Q: The target is intraflagellar transport protein 22 homolog, from Aculeata.

Target sequence: MQALKLVVIGPLESGKTTVSNFLADASEIPYNYHPTYGVRILEAEAQGIIVNNKTISKDIEIWDCSGDYKFKTCWPAIRKDLHGVMLIYNAKKQNCLKEMQEFYDYFVTQTKLGPDMCVIFCYDPDRILSELPKSISSTFPKVSHVRCDIEESANKLQADFRLFLSSLMTKMQDYLDQEENTILTDNILFAK

Starting binder: MDLEDILEFIFRARPKSKNYYLYIWIDEDGKAYGPVISDDDDISEDEIDPDKILSEEDVIEAISSFVKNAKGKDNSSLKKLFDKR

Modelled complex:
Amino acid sequence: MQALKLVVIGPLESGKTTVSNFLADASEIPYNYHPTYGVRILEAEAQGIIVNNKTISKDIEIWDCSGDYKFKTCWPAIRKDLHGVMLIYNAKKQNCLKEMQEFYDYFVTQTKLGPDMCVIFCYDPDRILSELPKSISSTFPKVSHVRCDIEESANKLQADFRLFLSSLMTKMQDYLDQEENTILTDNILFAK
Amino acid sequence: MDLEDILEFIFRARPKSKNYYLYIWIDEDGKAYGPVISDDDDISEDEIDPDKILSEEDVIEAISSFVKNAKGKDNSSLKKLFDKR
Repeated sequence: MQALKLVVIGPLESGKTTVSNFLADASEIPYNYHPTYGVRILEAEAQGIIVNNKTISKDIEIWDCSGDYKFKTCWPAIRKDLHGVMLIYNAKKQNCLKEMQEFYDYFVTQTKLGPDMCVIFCYDPDRILSELPKSISSTFPKVSHVRCDIEESANKLQADFRLFLSSLMTKMQDYLDQEENTILTDNILFAK
Repeated sequence: MDLEDILEFIFRARPKSKNYYLYIWIDEDGKAYGPVISDDDDISEDEIDPDKILSEEDVIEAISSFVKNAKGKDNSSLKKLFDKR
């Protein structure tokens, strides 16, 4: 079974790279990493995923994508055959709603992923929020919206990521079960 | 040809922790050039063919081929793409 393709996208300076490195167990930035300009594809293995009451492991690809719109030329390639989306914003930049809607539309709505194949992380390493912004929750009511932090809540970030992957894998398993009943459903598995 | 931006794709393979790089250059008119594949991040725009403009489909195919070949099974395929320049 192929690796899960997970696209990480969000406004500039949202913490995408920090979260992506942590989730991929990538303890180092590449030696001559250029800080602004492209996509990093991190191959990893996710453990502790629960599907049908069974704990499994799954190979994943984390596509840590620049949120700079000048890279929109690459967006068709980035979203091709994706399985899930992680939208990340920084707690200090809550005026990002329009950008979040644009990313969601392109990477989720237009790819026909459901809202349950997307998760929104509020990156709040300084713990400045007492509660998650209601504007985000109201705009994406069917999308999981969680706070994340690495230094003091690393176990929570891993747990929320495993929950997202478990939901994603369960949804994909349901599509595969329907596919066994009819050939036509395999053509819409990634469109839905 | 005046190059405005460089698009850098880094594939970090596990378990080898080896990085592979794909570069696509964008000029001031938004035209794309390359691709250039390397096993290091020190690449020169001298490797660009200024007469080969990449379409959107060319970009998608380049990235897809890069990811497929970088998944740790075919370093000779990556080097062949690099050496064909």

A: All structures and outcomes here are computed predictions, untested by experiment.

Q: Is swapping the binder's N to S at position 19 and F to L at position 66 deleterious to binding?

A: Yes, it is predicted to be severely deleterious. Binder loop residue N19 rests against target P30, while helix residue F66 has no steady target contact. The variant cannot be placed reliably, so the cause is unclear.

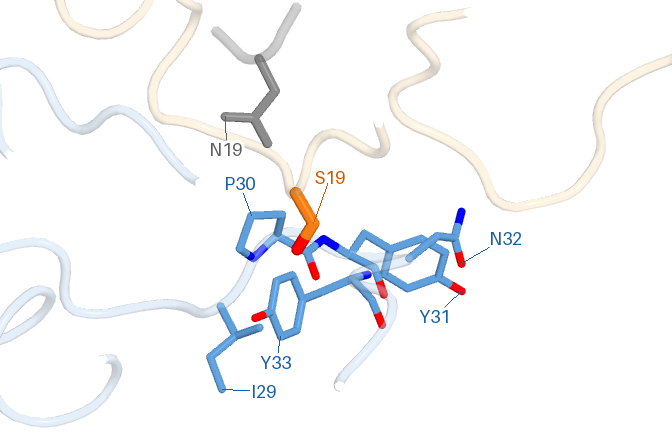
N to S at position 19, overlaid on the earlier pose near target P30, with the old side chain gray, the new orange and target residues blue. Throughout, dashed lines are the polar contacts of just the one model drawn; the text goes by what most predictions agree on, which may be fewer bonds.

Q: Would N to S at position 19 with E to V at position 56 make the binder better?

A: Probably not; it looks far worse. Binder helix residue E56 originally lies against target P76, but now no convincing pose emerges. Both trials share S19, which casts suspicion on it without isolating it.

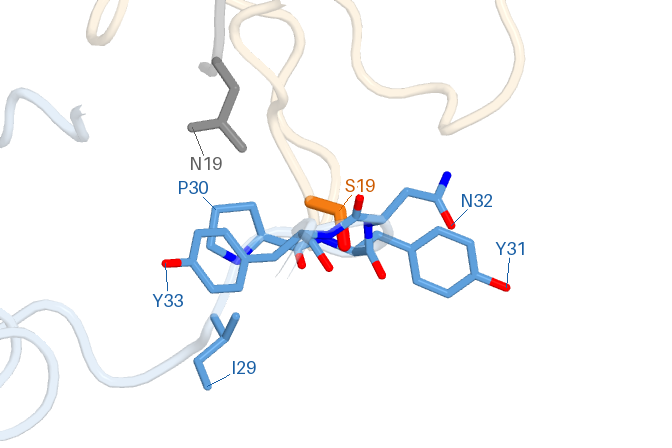
N to S at position 19, overlaid on the earlier pose near target P30 and Y33.

Q: Do R to E at position 12 and A to K at position 13 improve recognition of the target?

A: No, predicted recognition worsens sharply. Binder R12 makes backbone hydrogen bonds with target I41 and E43 and touches L42, while binder A13 grazes E43. The variant has no dependable pose to explain the loss.

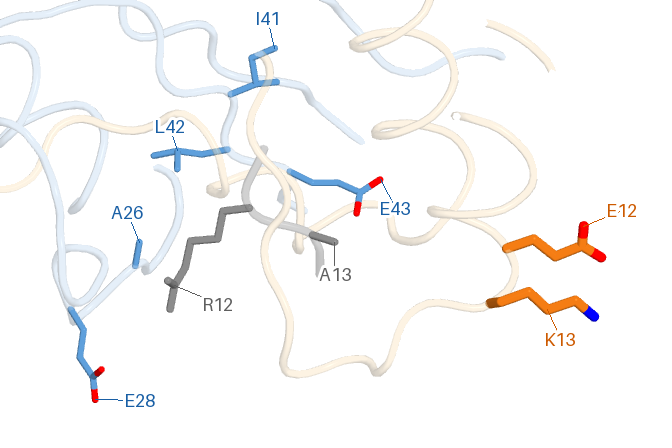
R to E at position 12 and A to K at position 13, overlaid on the earlier pose near target L42 and E43.

Q: What would you expect I to Q at position 10 and N to L at position 19 to do to binding?

A: Probably weaken it. On the binder's first strand, Q10 retains the backbone bonds to target V39 and I41 and the contact with R40. Binder L19 loses target P30, however, and binder R12 loses its backbone bond to E43. Either swap could be responsible.

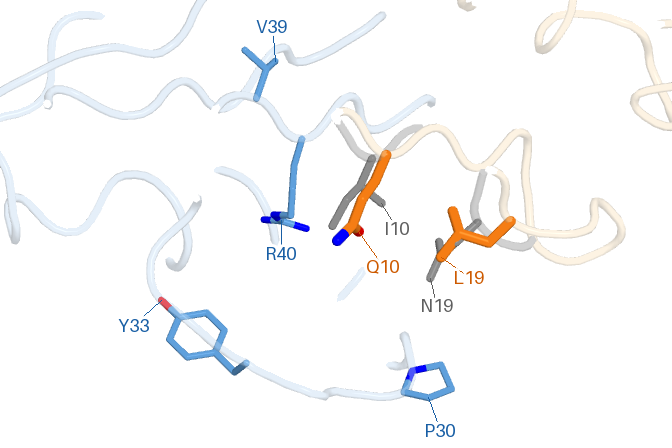
I to Q at position 10 and N to L at position 19, with target P30, V39 and R40.

Q: Following F to Y at position 11 and D to E at position 41, how does the binder compare with the working design?

A: It is predicted to bind far worse, with no trustworthy pose. Binder F11 sits against target I41 and E43, and binder D41 skims N32 and H34. The added hydroxyl may fit poorly, though the swaps cannot be separated.

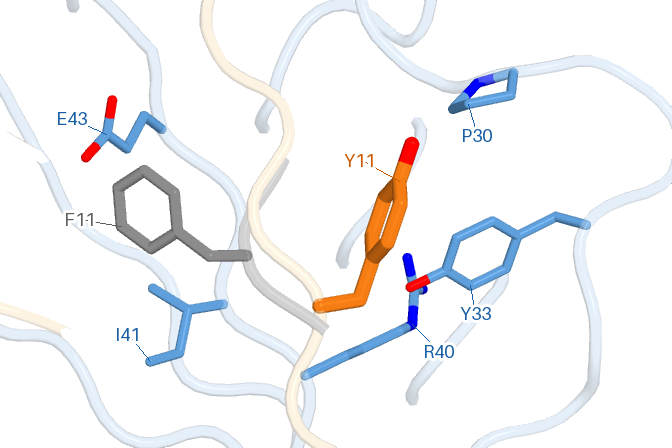
F to Y at position 11, with target I41 and E43.

Q: Would skipping E to Q at position 8 with R to E at position 12 mean missing a better binder?

A: Yes, predicted binding is far better, and this becomes the working design. Binder Q8 keeps its backbone bonds to target Y37 and V39. Binder E12 preserves the old contacts and adds a salt bridge to target R40. Replacing a positive charge with a negative one beside that arginine plausibly helps, although Q8 may contribute too.

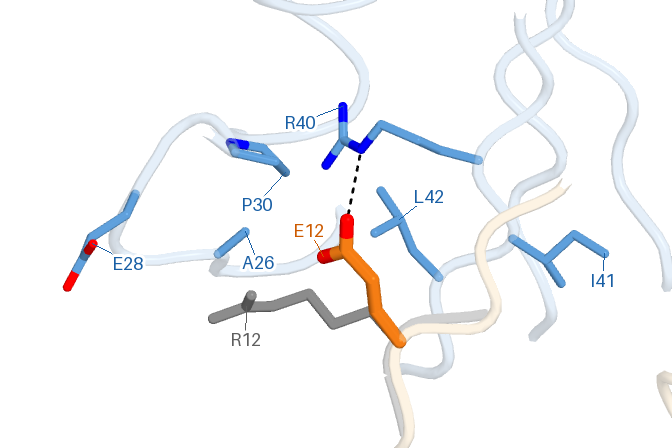
R to E at position 12, with target R40, I41 and L42.

Q: Are R to L at position 14 and E to S at position 56 deleterious?

A: Yes, strongly so in the prediction. Binder R14 hydrogen-bonds through its backbone to target E43 and lies along A44 and E45, while binder E56 meets P76. Leucine may suit that acidic patch poorly, but no reliable pose supports the idea.

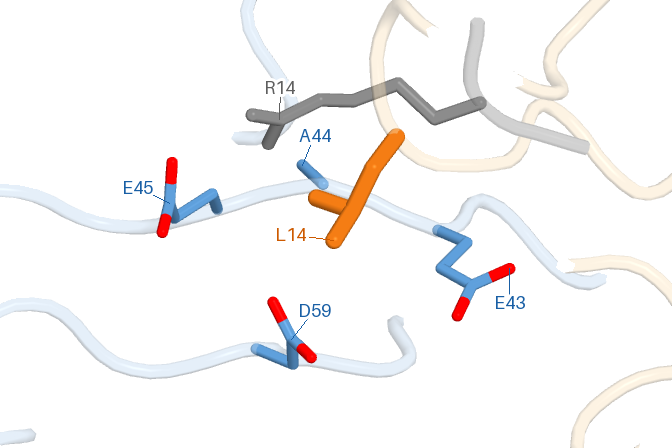
R to L at position 14, with target E43, A44 and E45.

Q: Would E to R at position 4 and L to P at position 7 improve the binder?

A: Probably not; it looks much worse. Binder position 4 loses target Y37. Binder L7 nestles among target Y37, G38, F71 and C74, whereas proline only brushes F71. Proline also lacks a backbone NH and may distort the strand.

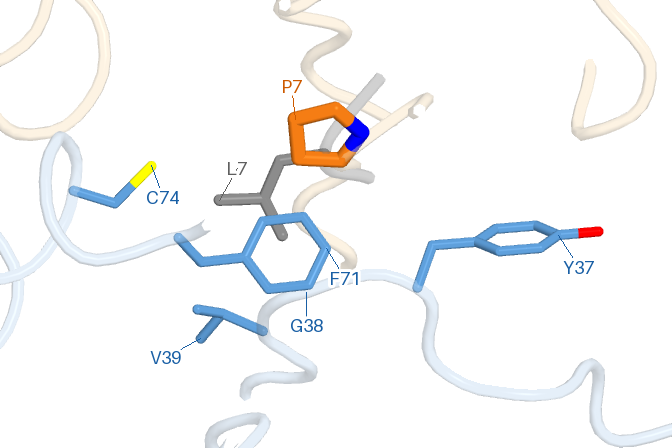
L to P at position 7, with target Y37, G38, F71 and C74.

Q: Do L to F at position 7 and A to V at position 13 confer better recognition?

A: No, modelled recognition worsens. Binder F7 meets target K70 and F71 but gives up Y37, G38 and C74, suggesting that the ring does not fit where leucine sits. Binder V13 makes no lasting contact.

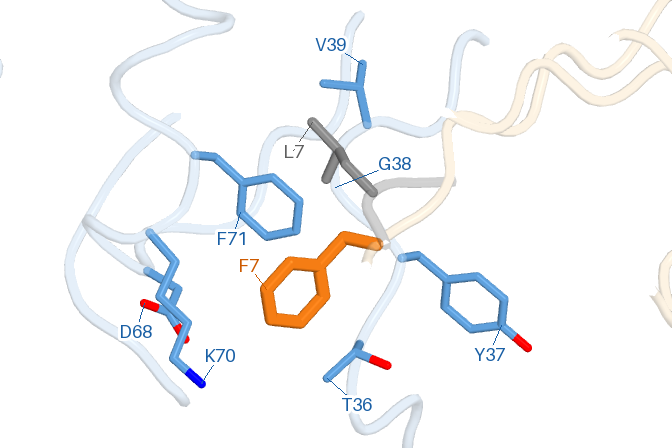
L to F at position 7, with target Y37, K70 and F71.

Q: What should A to I at position 13 and I to L at position 26 do to binding strength?

A: Probably weaken it greatly. On the binder's second strand, I26 presses against target F71 and T73, while leucine only grazes K70 and T73, so side-chain shape may matter. Binder I13 also loses alanine's faint contact with target E43.

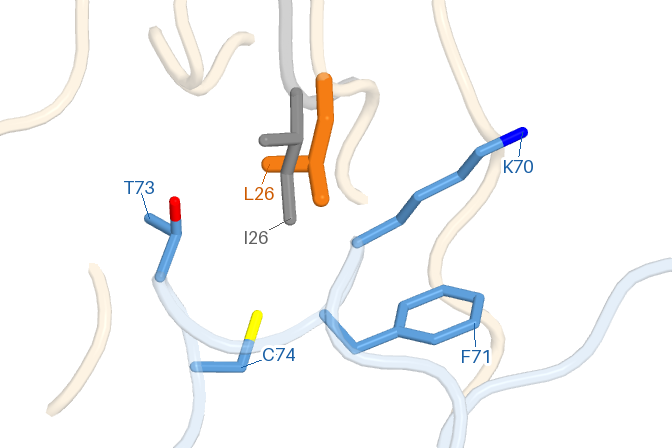
I to L at position 26, with target K70, F71 and T73.

Q: After F to V at position 11 and A to K at position 13, how does binding compare?

A: It is predicted to be better, and both swaps join the working design. Binder V11 still touches target I41 and E43, K13 forms a salt bridge with E43, and binder R14 gains hydrogen bonds to the target backbone at A24 and D25. The binder now carries E12 and K13, the pair that fares badly alongside E8 and F11, so their value apparently depends on their neighbours.

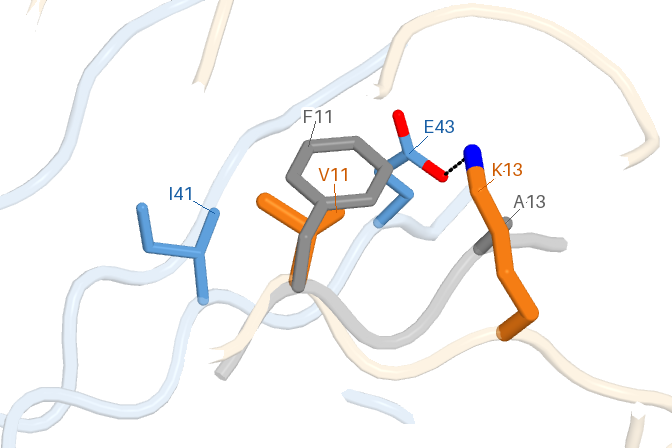
F to V at position 11 and A to K at position 13, with target I41 and E43.

Q: Would skipping L to D at position 7 with I to V at position 63 mean missing a better binder?

A: No, predicted binding declines. Binder D7 trades leucine's largely hydrophobic contacts for a salt bridge with target K70. The pose shifts, binder D5 loses its own bridge to K70, and Q8 loses its backbone bonds. Binder V63 still meets target W63 and A77.

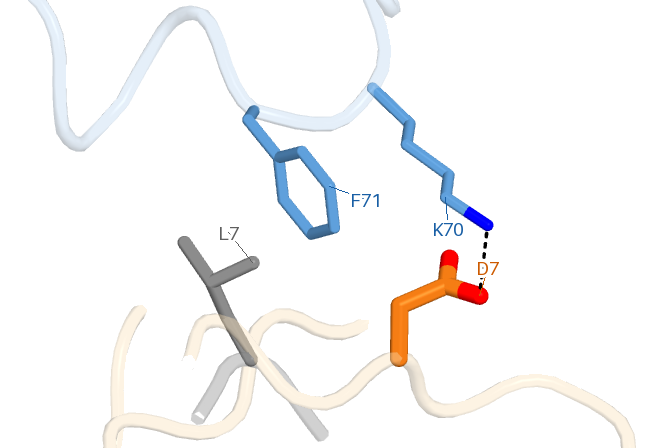
L to D at position 7 near target K70 and F71, with the old binder overlaid on the new pose.

Q: Is L to D at position 7 deleterious when paired with D to T at position 42?

A: Yes, it is predicted to be. Binder loop position 42 has no steady target contact either way. D7 again pairs with target K70, and the pose shifts with the same losses at binder D5 and Q8. The repetition points to the aspartate.

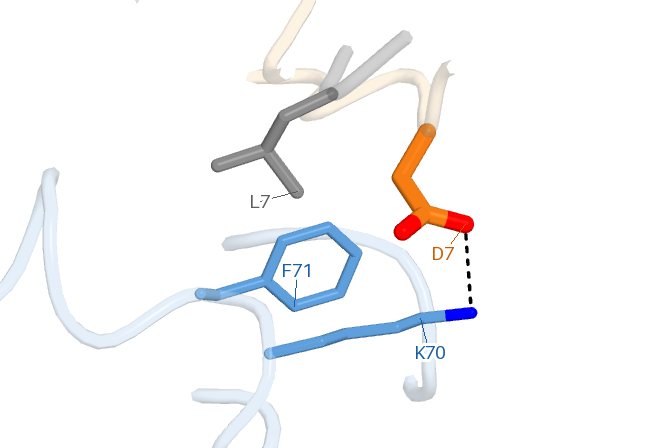
L to D at position 7 beside target K70 and F71, with the old binder overlaid on the new pose.

Q: Would I to K at position 10 and E to Y at position 12 make a better binder?

A: Probably not; it looks worse. The salt bridge to target R40 disappears. Binder K10 now makes backbone bonds with target G38 and V39, and Y12 with V39 and I41, suggesting that the strand slips. Repulsion between lysine and R40 could contribute.

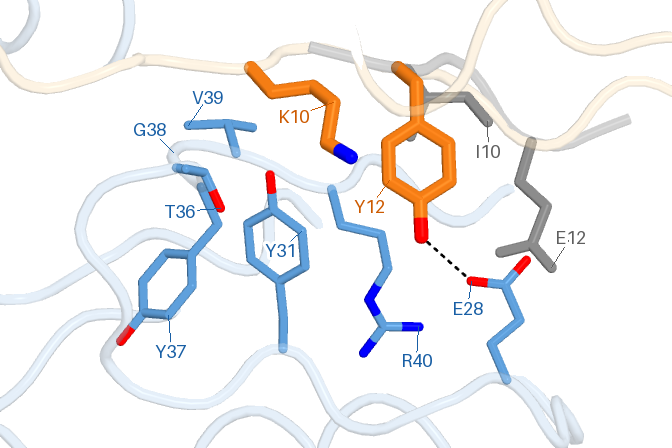
I to K at position 10 and E to Y at position 12 near target V39 and R40, with the old binder overlaid on the new pose.

Q: Do Q to L at position 8 and D to S at position 41 improve recognition?

A: No, computed recognition is far worse. Binder L8 keeps the backbone bond to target V39 but loses the one to Y37. Binder D41 hydrogen-bonds to target N32, whereas serine merely brushes H34. Either loss could matter.

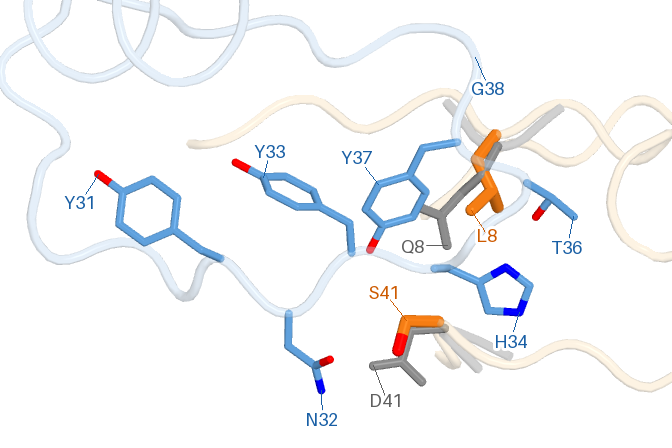
Q to L at position 8 and D to S at position 41, with target N32, H34 and Y37.

Q: What do you expect E to K at position 61 and I to V at position 63 to do to binding?

A: Probably nothing, so the working design stays. On the binder's helix, neither residue at position 61 steadily engages the target, and valine at 63 reaches target W63 and A77 as isoleucine does.

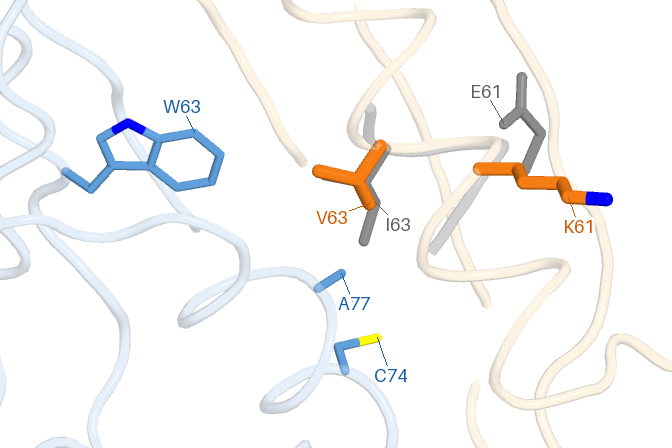
E to K at position 61 and I to V at position 63, with target W63 and A77.

Q: Following K to R at position 13 and A to M at position 32, how does the binder compare?

A: It is predicted to bind far worse. Binder R13 touches target E43 without the salt bridge, and M32, on the third strand, leans on T73, which alanine hardly reaches. Binder D5, L7 and Q8 also lose contacts. Arginine's geometry or methionine's bulk may unsettle the first strand.

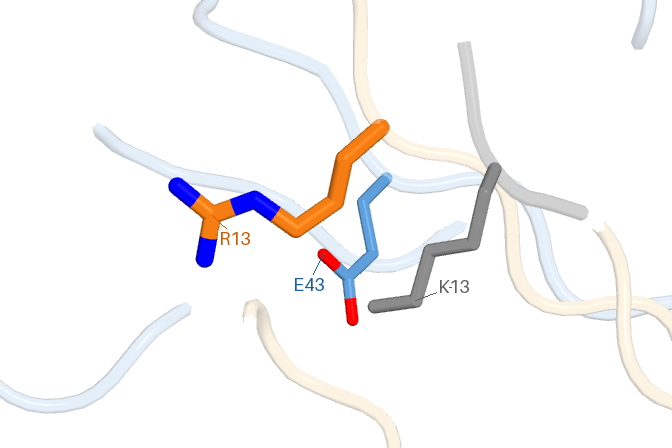
K to R at position 13, with target E43.

Q: Which design is best overall?

A: The one with E to Q at position 8, F to V at position 11, R to E at position 12 and A to K at position 13. It is predicted to bind far better than the start, with a confidently modelled interface.

Its sequence: MDLEDILQFIVEKRPKSKNYYLYIWIDEDGKAYGPVISDDDDISEDEIDPDKILSEEDVIEAISSFVKNAKGKDNSSLKKLFDKR

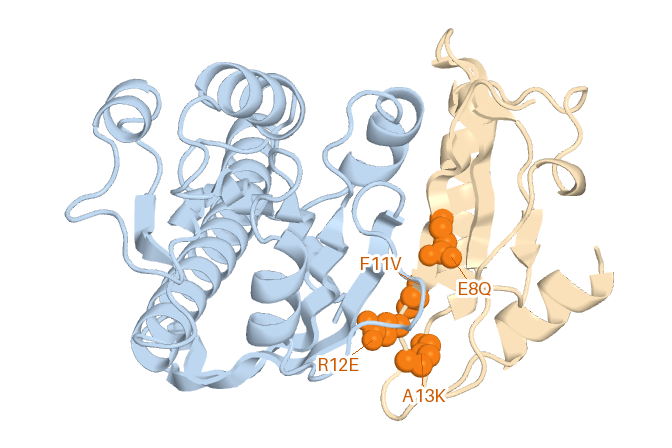
The final complex, with the target pale blue, the binder pale orange and the changed side chains as orange spheres.

Q: What does this target want from a binder?

A: The predictions favor a strand whose backbone at binder positions 8, 10 and 12 pairs with target Y37, V39 and I41. Complementary charges flank it: binder D5 against target K70, E12 against R40 and K13 against E43. They also favor leucine at binder position 7, near target F71 and C74, glutamine at 8, and hydrophobic side chains at 9 to 11, with valine sufficient at 11.

Binder R14, I26 and D41 add support, and the helix covers target W63, P76 and A77, accepting isoleucine or valine at binder position 63.

Designs with proline, aspartate or phenylalanine at binder position 7 fare worse in the predictions, as do those that replace N19, shift the strand pairing or break the salt bridges. Because every trial pairs two swaps, these preferences are best supported in combination.